Target, a GIY-YIG nuclease family protein from Gammaproteobacteria: MTAAEKGTPCWSLYLLRREDGGLYTGISTDVARRFQEHRSGRGSRSLRGKGLREIEYECALGSRSLASRAEYRVKKLAKAMKESLIESDFSRTELLAFLEMGLD

Starting minibinder, 79 residues: HLSEEERKELEEKDLSKKLKRIAEIFKKYVDDDEFRKVLEEMVGKSLDEILEIVEKALEKFPPYRGLLLVIQERVKRIQ

The site is mostly helical and has two sides. Binder helix 1 lies against target Ala80, Met81, Glu83, Ser84 and Glu87, while binder helix 4 covers target Phe90, Thr93, Glu94, Ala97, Phe98 and Glu100. The surface is thus a hydrophobic patch bordered by glutamates.

All structures and outcomes here are computed from predicted complexes, and none is measured. Each round applies its swaps to the template, meaning the best design so far, and is compared with it. Swaps always name binder residues.

## Round 1

The swaps are Ile25→Val + Phe26→Leu + Glu73→Asp. Ile25 rests on target Ser84 and Glu87, Phe26 on target Met81, and Glu73 on target Thr93. If the binder is given these swaps, it is predicted to bind worse, so the starting design remains the template.

Val25 meets target Glu83 and Glu87, but Leu26 only grazes target Ala80 and Ser84, and Asp73 hardly reaches target Thr93. Binder Tyr64 picks up target Met81, and binder Arg77 pairs with target Glu94. These gains apparently cannot offset three smaller side chains.

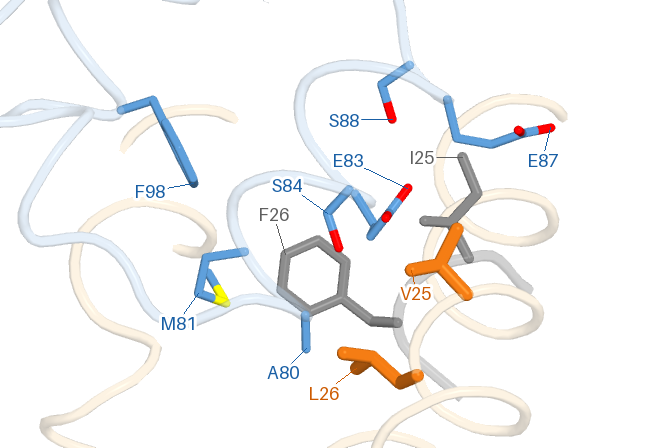
Ile25→Val + Phe26→Leu near target Met81, Ser84 and Glu87, with old side chains gray, new ones orange and target residues blue. The close-ups each come from a single predicted structure, whose polar contacts are dashed; the text follows the consensus of the predictions, so the two can differ.

## Round 2

Phe26→Val + Arg65→Asp changes the ring on target Met81 and the arginine that forms a salt bridge with target Glu100. Following these swaps, the target is predicted to be bound far worse than by the template.

No reliable pose emerges, so new contacts cannot be read. Aspartate would face a like charge, and valine has less reach than phenylalanine; either could be responsible.

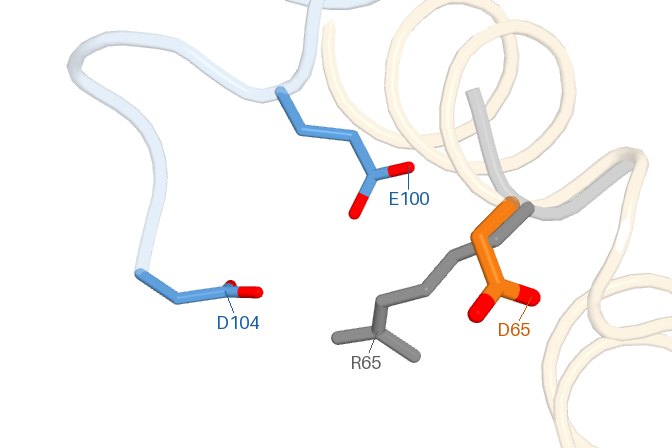
Arg65→Asp, overlaid on the template's pose, near target Glu100 and Asp104.

## Round 3

In Phe26→Gly + Arg77→Met, the old phenylalanine contacts target Met81 and the old arginine just brushes target Thr93. For binding, the pair is predicted to be strongly detrimental.

The binder's placement becomes uncertain. Glycine removes the whole ring and tends to destabilize helices, which may weaken helix 1 as a docking surface.

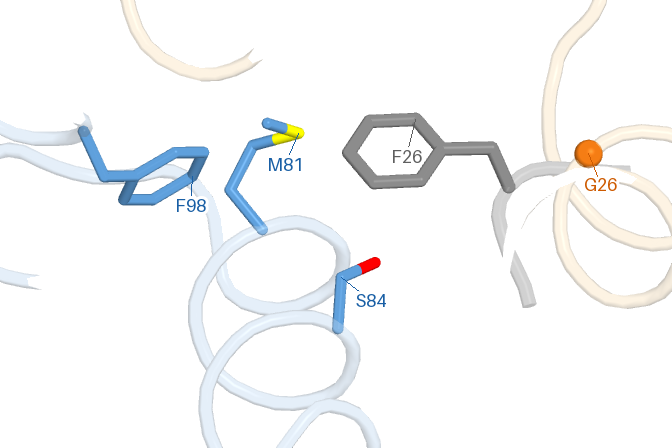
Phe26→Gly on the template's pose, with target Met81, Ser84 and Phe98.

## Round 4

This round tries Tyr29→Arg + Gly66→Leu + Val70→Arg. Tyr29 lies on target Ala80 and Glu83 and hydrogen-bonds to target Glu87. Gly66 skims target Ala97, Phe98 and Glu100, and Val70 nestles among target Phe90, Glu94, Ala97 and Phe98. Given these swaps, the binder is expected to bind far worse.

There is no dependable model of the complex. Plausibly, leucine crowds a close approach while Arg70 pushes a charge into the hydrophobic patch.

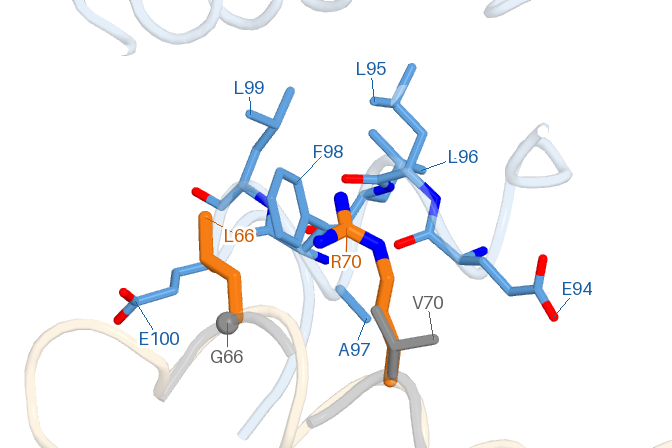
Val70→Arg + Gly66→Leu on the template's pose, with target Glu94, Ala97, Phe98 and Glu100.

## Round 5

Ile25→His + Arg65→Tyr replaces the isoleucine against target Ser84 and Glu87 and the charged partner of target Glu100. Following the change, the target is expected to be bound much more weakly.

No clear docking arrangement is found. Tyrosine cannot keep the salt bridge, and the flat, polar histidine may fit poorly where isoleucine sits.

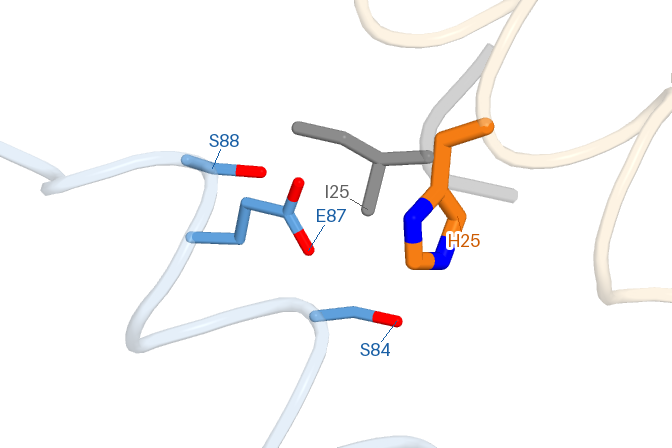
Ile25→His on the template's pose, beside target Ser84, Glu87 and Ser88.

## Round 6

The swaps are Arg21→Gln + Leu69→Asp + Arg77→Leu. Arg21 forms a salt bridge with target Glu87, Leu69 covers target Ala97, and Arg77 grazes target Thr93. For modelled binding, the set is highly detrimental.

The variant cannot be placed with confidence. All three swaps make the binder more negative, which probably suits this acidic site badly.

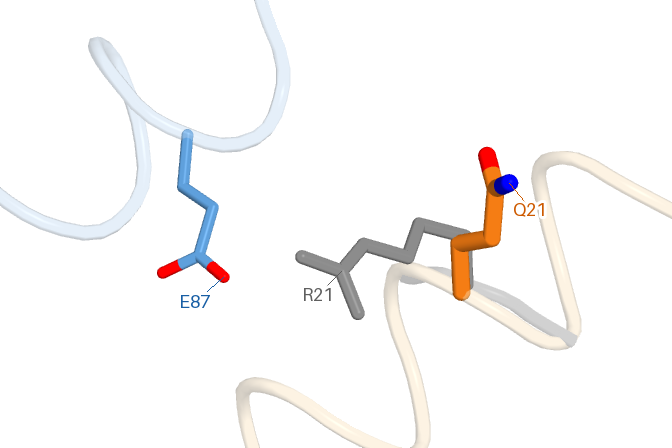
Arg21→Gln on the template's pose, opposite target Glu87.

## Round 7

Next comes Tyr29→His + Gly66→Arg + Arg77→His. Tyr29 engages target Ala80, Glu83 and Glu87, while Gly66 lightly touches target Ala97, Phe98 and Glu100, and Arg77 brushes target Thr93. With these swaps, the binder is predicted to bind far worse.

The pose is unresolved. Although arginine could in principle pair with target Glu100, position 66 may lack room for it, and histidine may not reproduce the tyrosine's contacts.

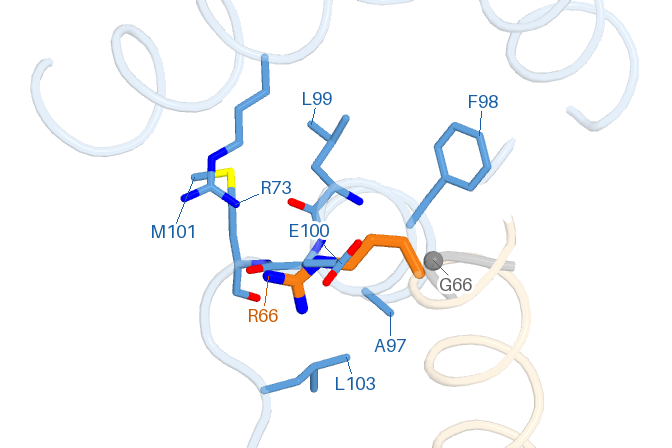
Gly66→Arg on the template's pose, near target Ala97, Phe98, Glu100 and Leu103.

## Round 8

Val30→Ile + Arg74→His alters a loop valine in faint contact with target Met81 and an arginine paired with target Glu94. Following these swaps, the target is predicted to be bound far less well.

No trustworthy complex results. Histidine is shorter and mostly uncharged, so a lost salt bridge is a reasonable explanation, though the loop swap may contribute.

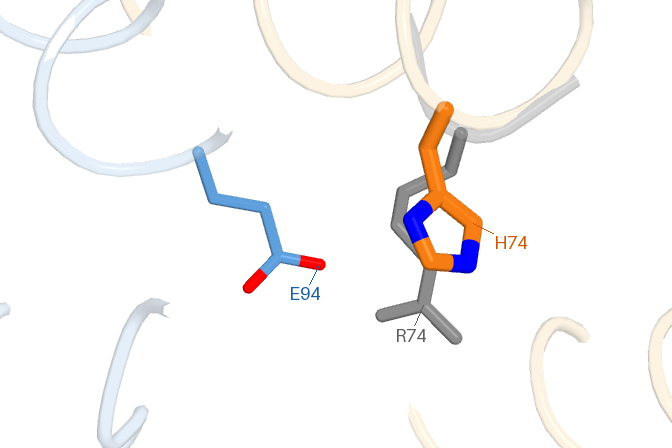
Arg74→His on the template's pose, beside target Glu94.

## Round 9

Gly66→Met + Leu69→Glu + Glu73→Lys runs along helix 4. Gly66 skims target Ala97, Phe98 and Glu100, Leu69 sits on target Ala97, and Glu73 on target Thr93. For binding, the combination is computed to be severely detrimental.

The prediction does not settle on a pose. Methionine may crowd the target helix, and Glu69 would put an acid close to target Glu100.

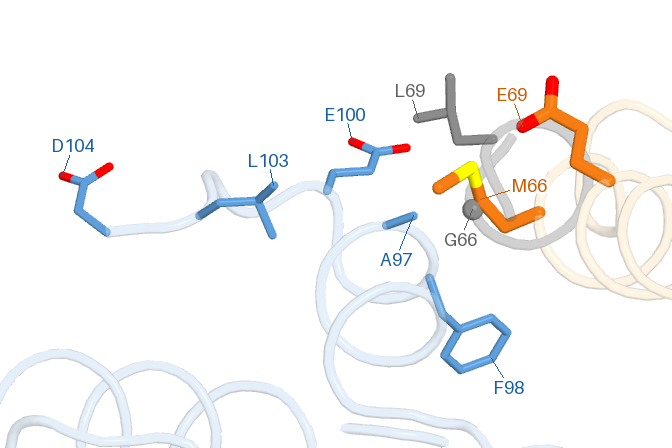
Gly66→Met + Leu69→Glu near target Ala97, Phe98 and Glu100.

## Round 10

The swaps are Val30→Lys + Arg77→Tyr. Val30 makes slight contact with target Met81, as Arg77 does with target Thr93. If the binder is given this pair, it is predicted to bind better, and the variant becomes the template.

Neither new side chain holds a steady contact. Instead, binder Phe26 and Asp31 gain packing against target Ala80, and binder Tyr29 hydrogen-bonds to target Glu83. The benefit may come indirectly from reseating the end of helix 1, and cannot be assigned to either swap alone.

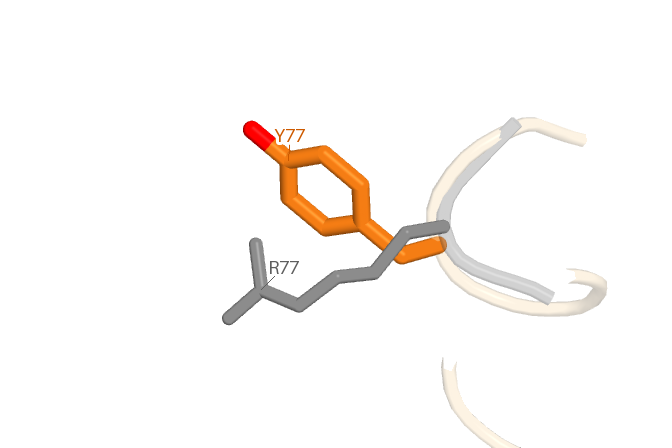
Arg77→Tyr, with the old binder overlaid on the new pose and no target residue near enough to draw.

## Round 11

Pro63→Ile + Arg74→Asn is made on the template carrying Lys30 and Tyr77. Here Pro63 only grazes target Met81, and Arg74 only grazes target Glu94. Following these swaps, the target is expected to be bound far worse.

No reliable pose remains, which such light contacts do not explain. Proline may shape the loop before helix 4, and arginine may attract the acidic surface from a distance.

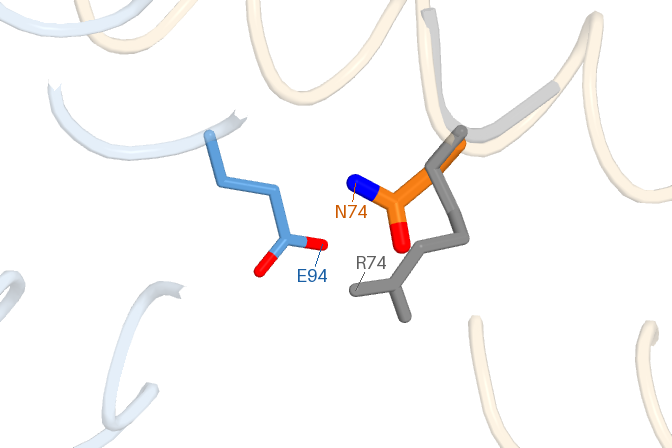
Arg74→Asn on the template's pose, beside target Glu94.

## Round 12

In Val70→Gly + Tyr77→Arg, the valine rests against target Phe90, Ala97 and Phe98, while the tyrosine has no stable partner. For predicted binding, the pair is strongly detrimental.

The complex is too uncertain to inspect. Glycine gives up hydrophobic packing, which may matter in this background, but the return of Arg77 also undoes half of round 10.

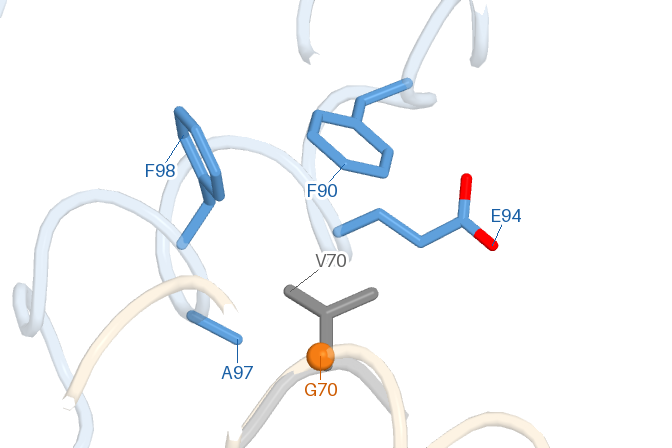
Val70→Gly on the template's pose, facing target Phe90, Glu94, Ala97 and Phe98.

## Round 13

The swaps are Glu4→Lys + Val70→Gly. Glu4, early in helix 1, has no lasting target contact, and Val70 lies on target Phe90, Ala97 and Phe98. Given these swaps, the binder is expected to bind far worse.

Again the binder has no clear placement, this time with Tyr77 kept. Losing the valine's packing seems the likelier cause in this setting, though it is not tested alone.

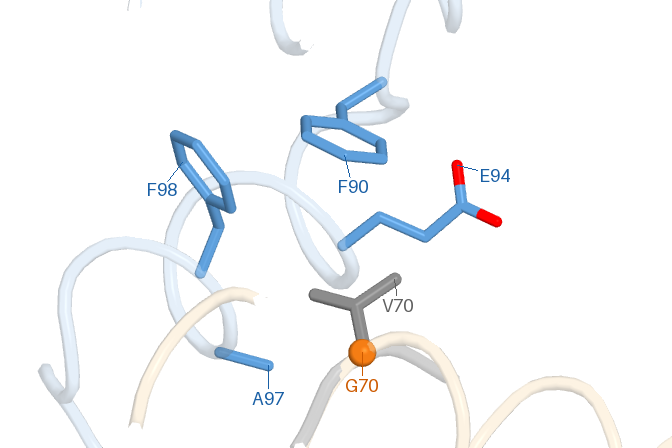
Val70→Gly overlaid on the template's pose, among target Phe90, Glu94, Ala97 and Phe98.

## Round 14

This round tries Tyr29→Glu + Gly66→Trp. Tyr29 lies along target Lys79, Ala80 and Glu83, hydrogen-bonding to the last, and Gly66 skims target Ala97, Phe98 and Glu100. Following the change, the target is predicted to be bound much more weakly.

The binder docks differently: Glu29 forms a salt bridge with target Arg92, and Trp66 covers target Phe90, Glu94, Ala97 and Phe98. Tryptophan suits that patch chemically, but probably cannot occupy it in the original orientation. New contacts need not mean a better interface.

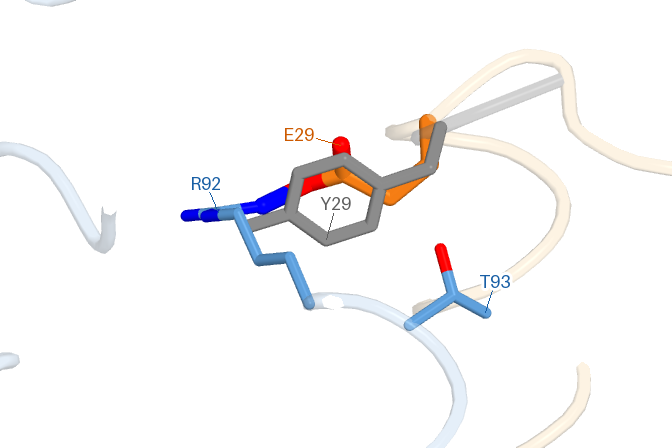
Tyr29→Glu near target Arg92 and Thr93, with the old binder overlaid on the new pose.

## Round 15

Val70→Gly + Glu73→Val changes the valine on target Phe90, Ala97 and Phe98, along with a glutamate that has no steady contact in this template. For binding, the pair is modelled as highly detrimental.

No convincing pose appears. Besides the lost packing, both new residues are poorer helix formers than those they replace, which could loosen helix 4.

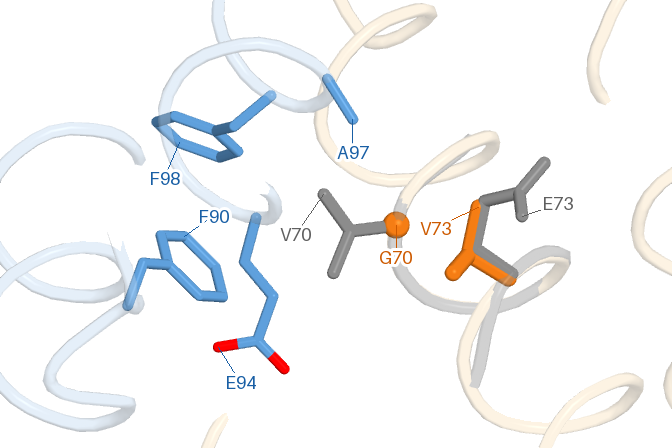
Val70→Gly + Glu73→Val on the template's pose, with target Phe90, Glu94, Ala97 and Phe98.

## Round 16

The swaps are Arg21→Asp + Phe26→Met. Arg21 pairs with target Glu87, and Phe26 leans on target Ala80 and Met81. If the binder is given both, it is predicted to bind far worse.

Its position on the target is unresolved. Aspartate would turn an attraction into a repulsion, and flexible methionine may be an imperfect substitute for the ring.

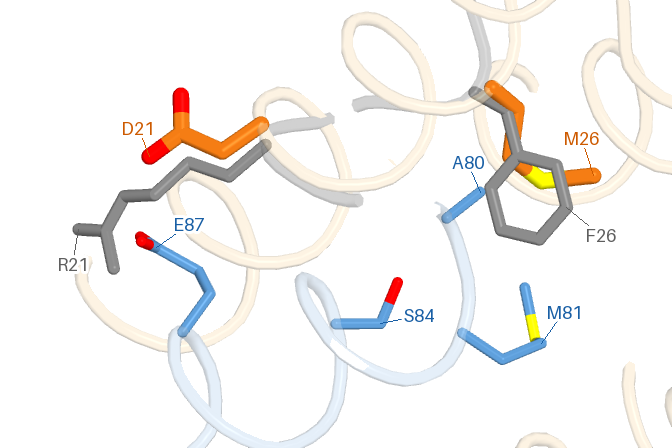
Arg21→Asp + Phe26→Met near target Ala80, Met81, Ser84 and Glu87.

## Round 17

Tyr64→Asp + Leu67→Gly changes two residues that contact target Met81: a loop tyrosine, and a helix 4 leucine that also reaches target Phe98. Following these swaps, the target is expected to be bound far less well.

The model gives no dependable pose. Together the swaps probably strip away much of the nonpolar cover over the target's hydrophobic patch.

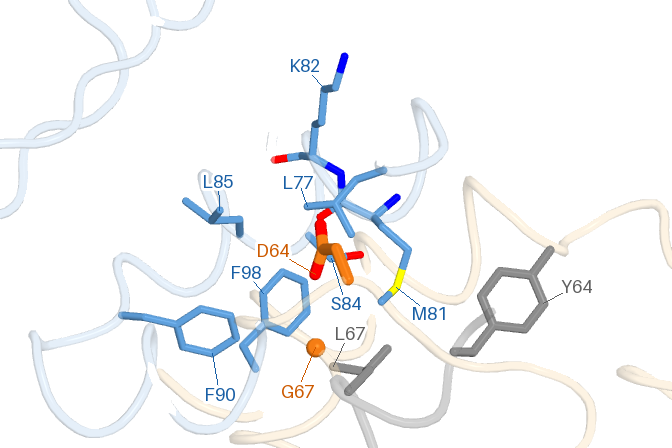
Tyr64→Asp + Leu67→Gly on the template's pose, with target Met81, Ser84, Phe90 and Phe98.

## Round 18

The swaps are Glu4→Lys + Lys30→Ser + Val70→Gly. Neither Glu4 nor Lys30 touches the target steadily, while Val70 sits on target Phe90, Ala97 and Phe98. For binding, the set is predicted to be strongly beneficial, and the variant becomes the template.

Lys4 has no stable contact, Ser30 brushes target Ala80, and Gly70 skims target Phe90, Glu94, Ala97 and Phe98. Binder Lys18 now hydrogen-bonds to the backbone of target Glu87 and rests on target Ser88, and binder Ile22 meets target Glu87. Lost are the packing of binder Phe26 on target Met81, that of binder Asp31 on target Ala80, and the hydrogen bond from binder Tyr29 to target Glu83.

Only Lys30→Ser separates this variant from round 13, so that swap makes the difference when Lys4 and Gly70 are present. Perhaps small residues at both 30 and 70 let the binder settle in a way that shrinking position 70 alone does not.

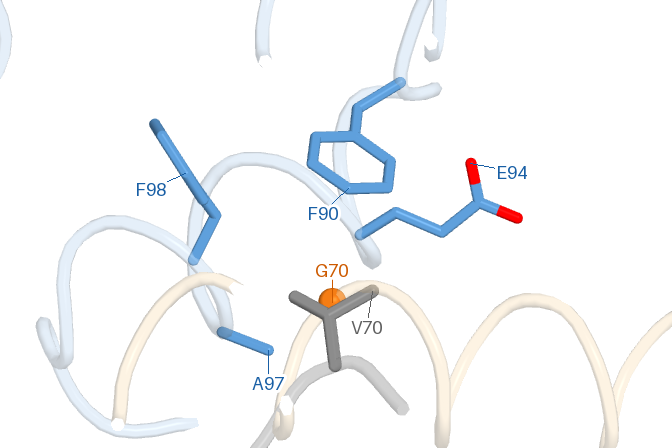
Val70→Gly facing target Phe90, Glu94, Ala97 and Phe98.

## The final design

The best design overall is the round 18 variant: HLSKEERKELEEKDLSKKLKRIAEIFKKYSDDDEFRKVLEEMVGKSLDEILEIVEKALEKFPPYRGLLLGIQERVKYIQ

It differs from the start by Glu4→Lys + Val30→Ser + Val70→Gly + Arg77→Tyr. It is predicted to bind far better than the start, with a confidently modelled interface.

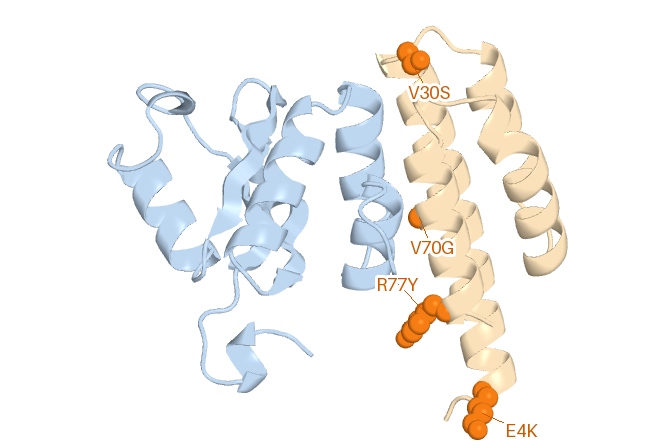
The whole final complex, with the target pale blue, the binder pale orange and side chains that differ from the start as orange spheres.

## What the target wants

The predictions favor a nonpolar center flanked by positive charges. Binder Leu67 covers target Met81, Ser84, Phe90 and Phe98, supported by binder Tyr64 on target Met81 and binder Leu69 on target Ala97. On helix 1, the aliphatic Ile22 and Ile25 and aromatic Phe26 and Tyr29 line the target helix from Lys79 to Glu87. Binder Arg21, Arg65 and Arg74 pair with target Glu87, Glu100 and Glu94 respectively, and binder Lys18 and Arg74 add hydrogen bonds to the target backbone.

They also favor keeping glycine at binder position 66. At position 70, glycine is favored only in the variant that also has Ser30; otherwise designs with valine fare better. Lys4 and Tyr77 are carried along without an established role of their own.

The predictions disfavor variants that neutralize or reverse the three arginines, enlarge position 66, shrink the aromatics at 26 and 29, or put charges at 64, 69 or 70. Because every round combines swaps, these preferences are inferences about combinations, and the effect of one swap can depend heavily on the rest of the binder.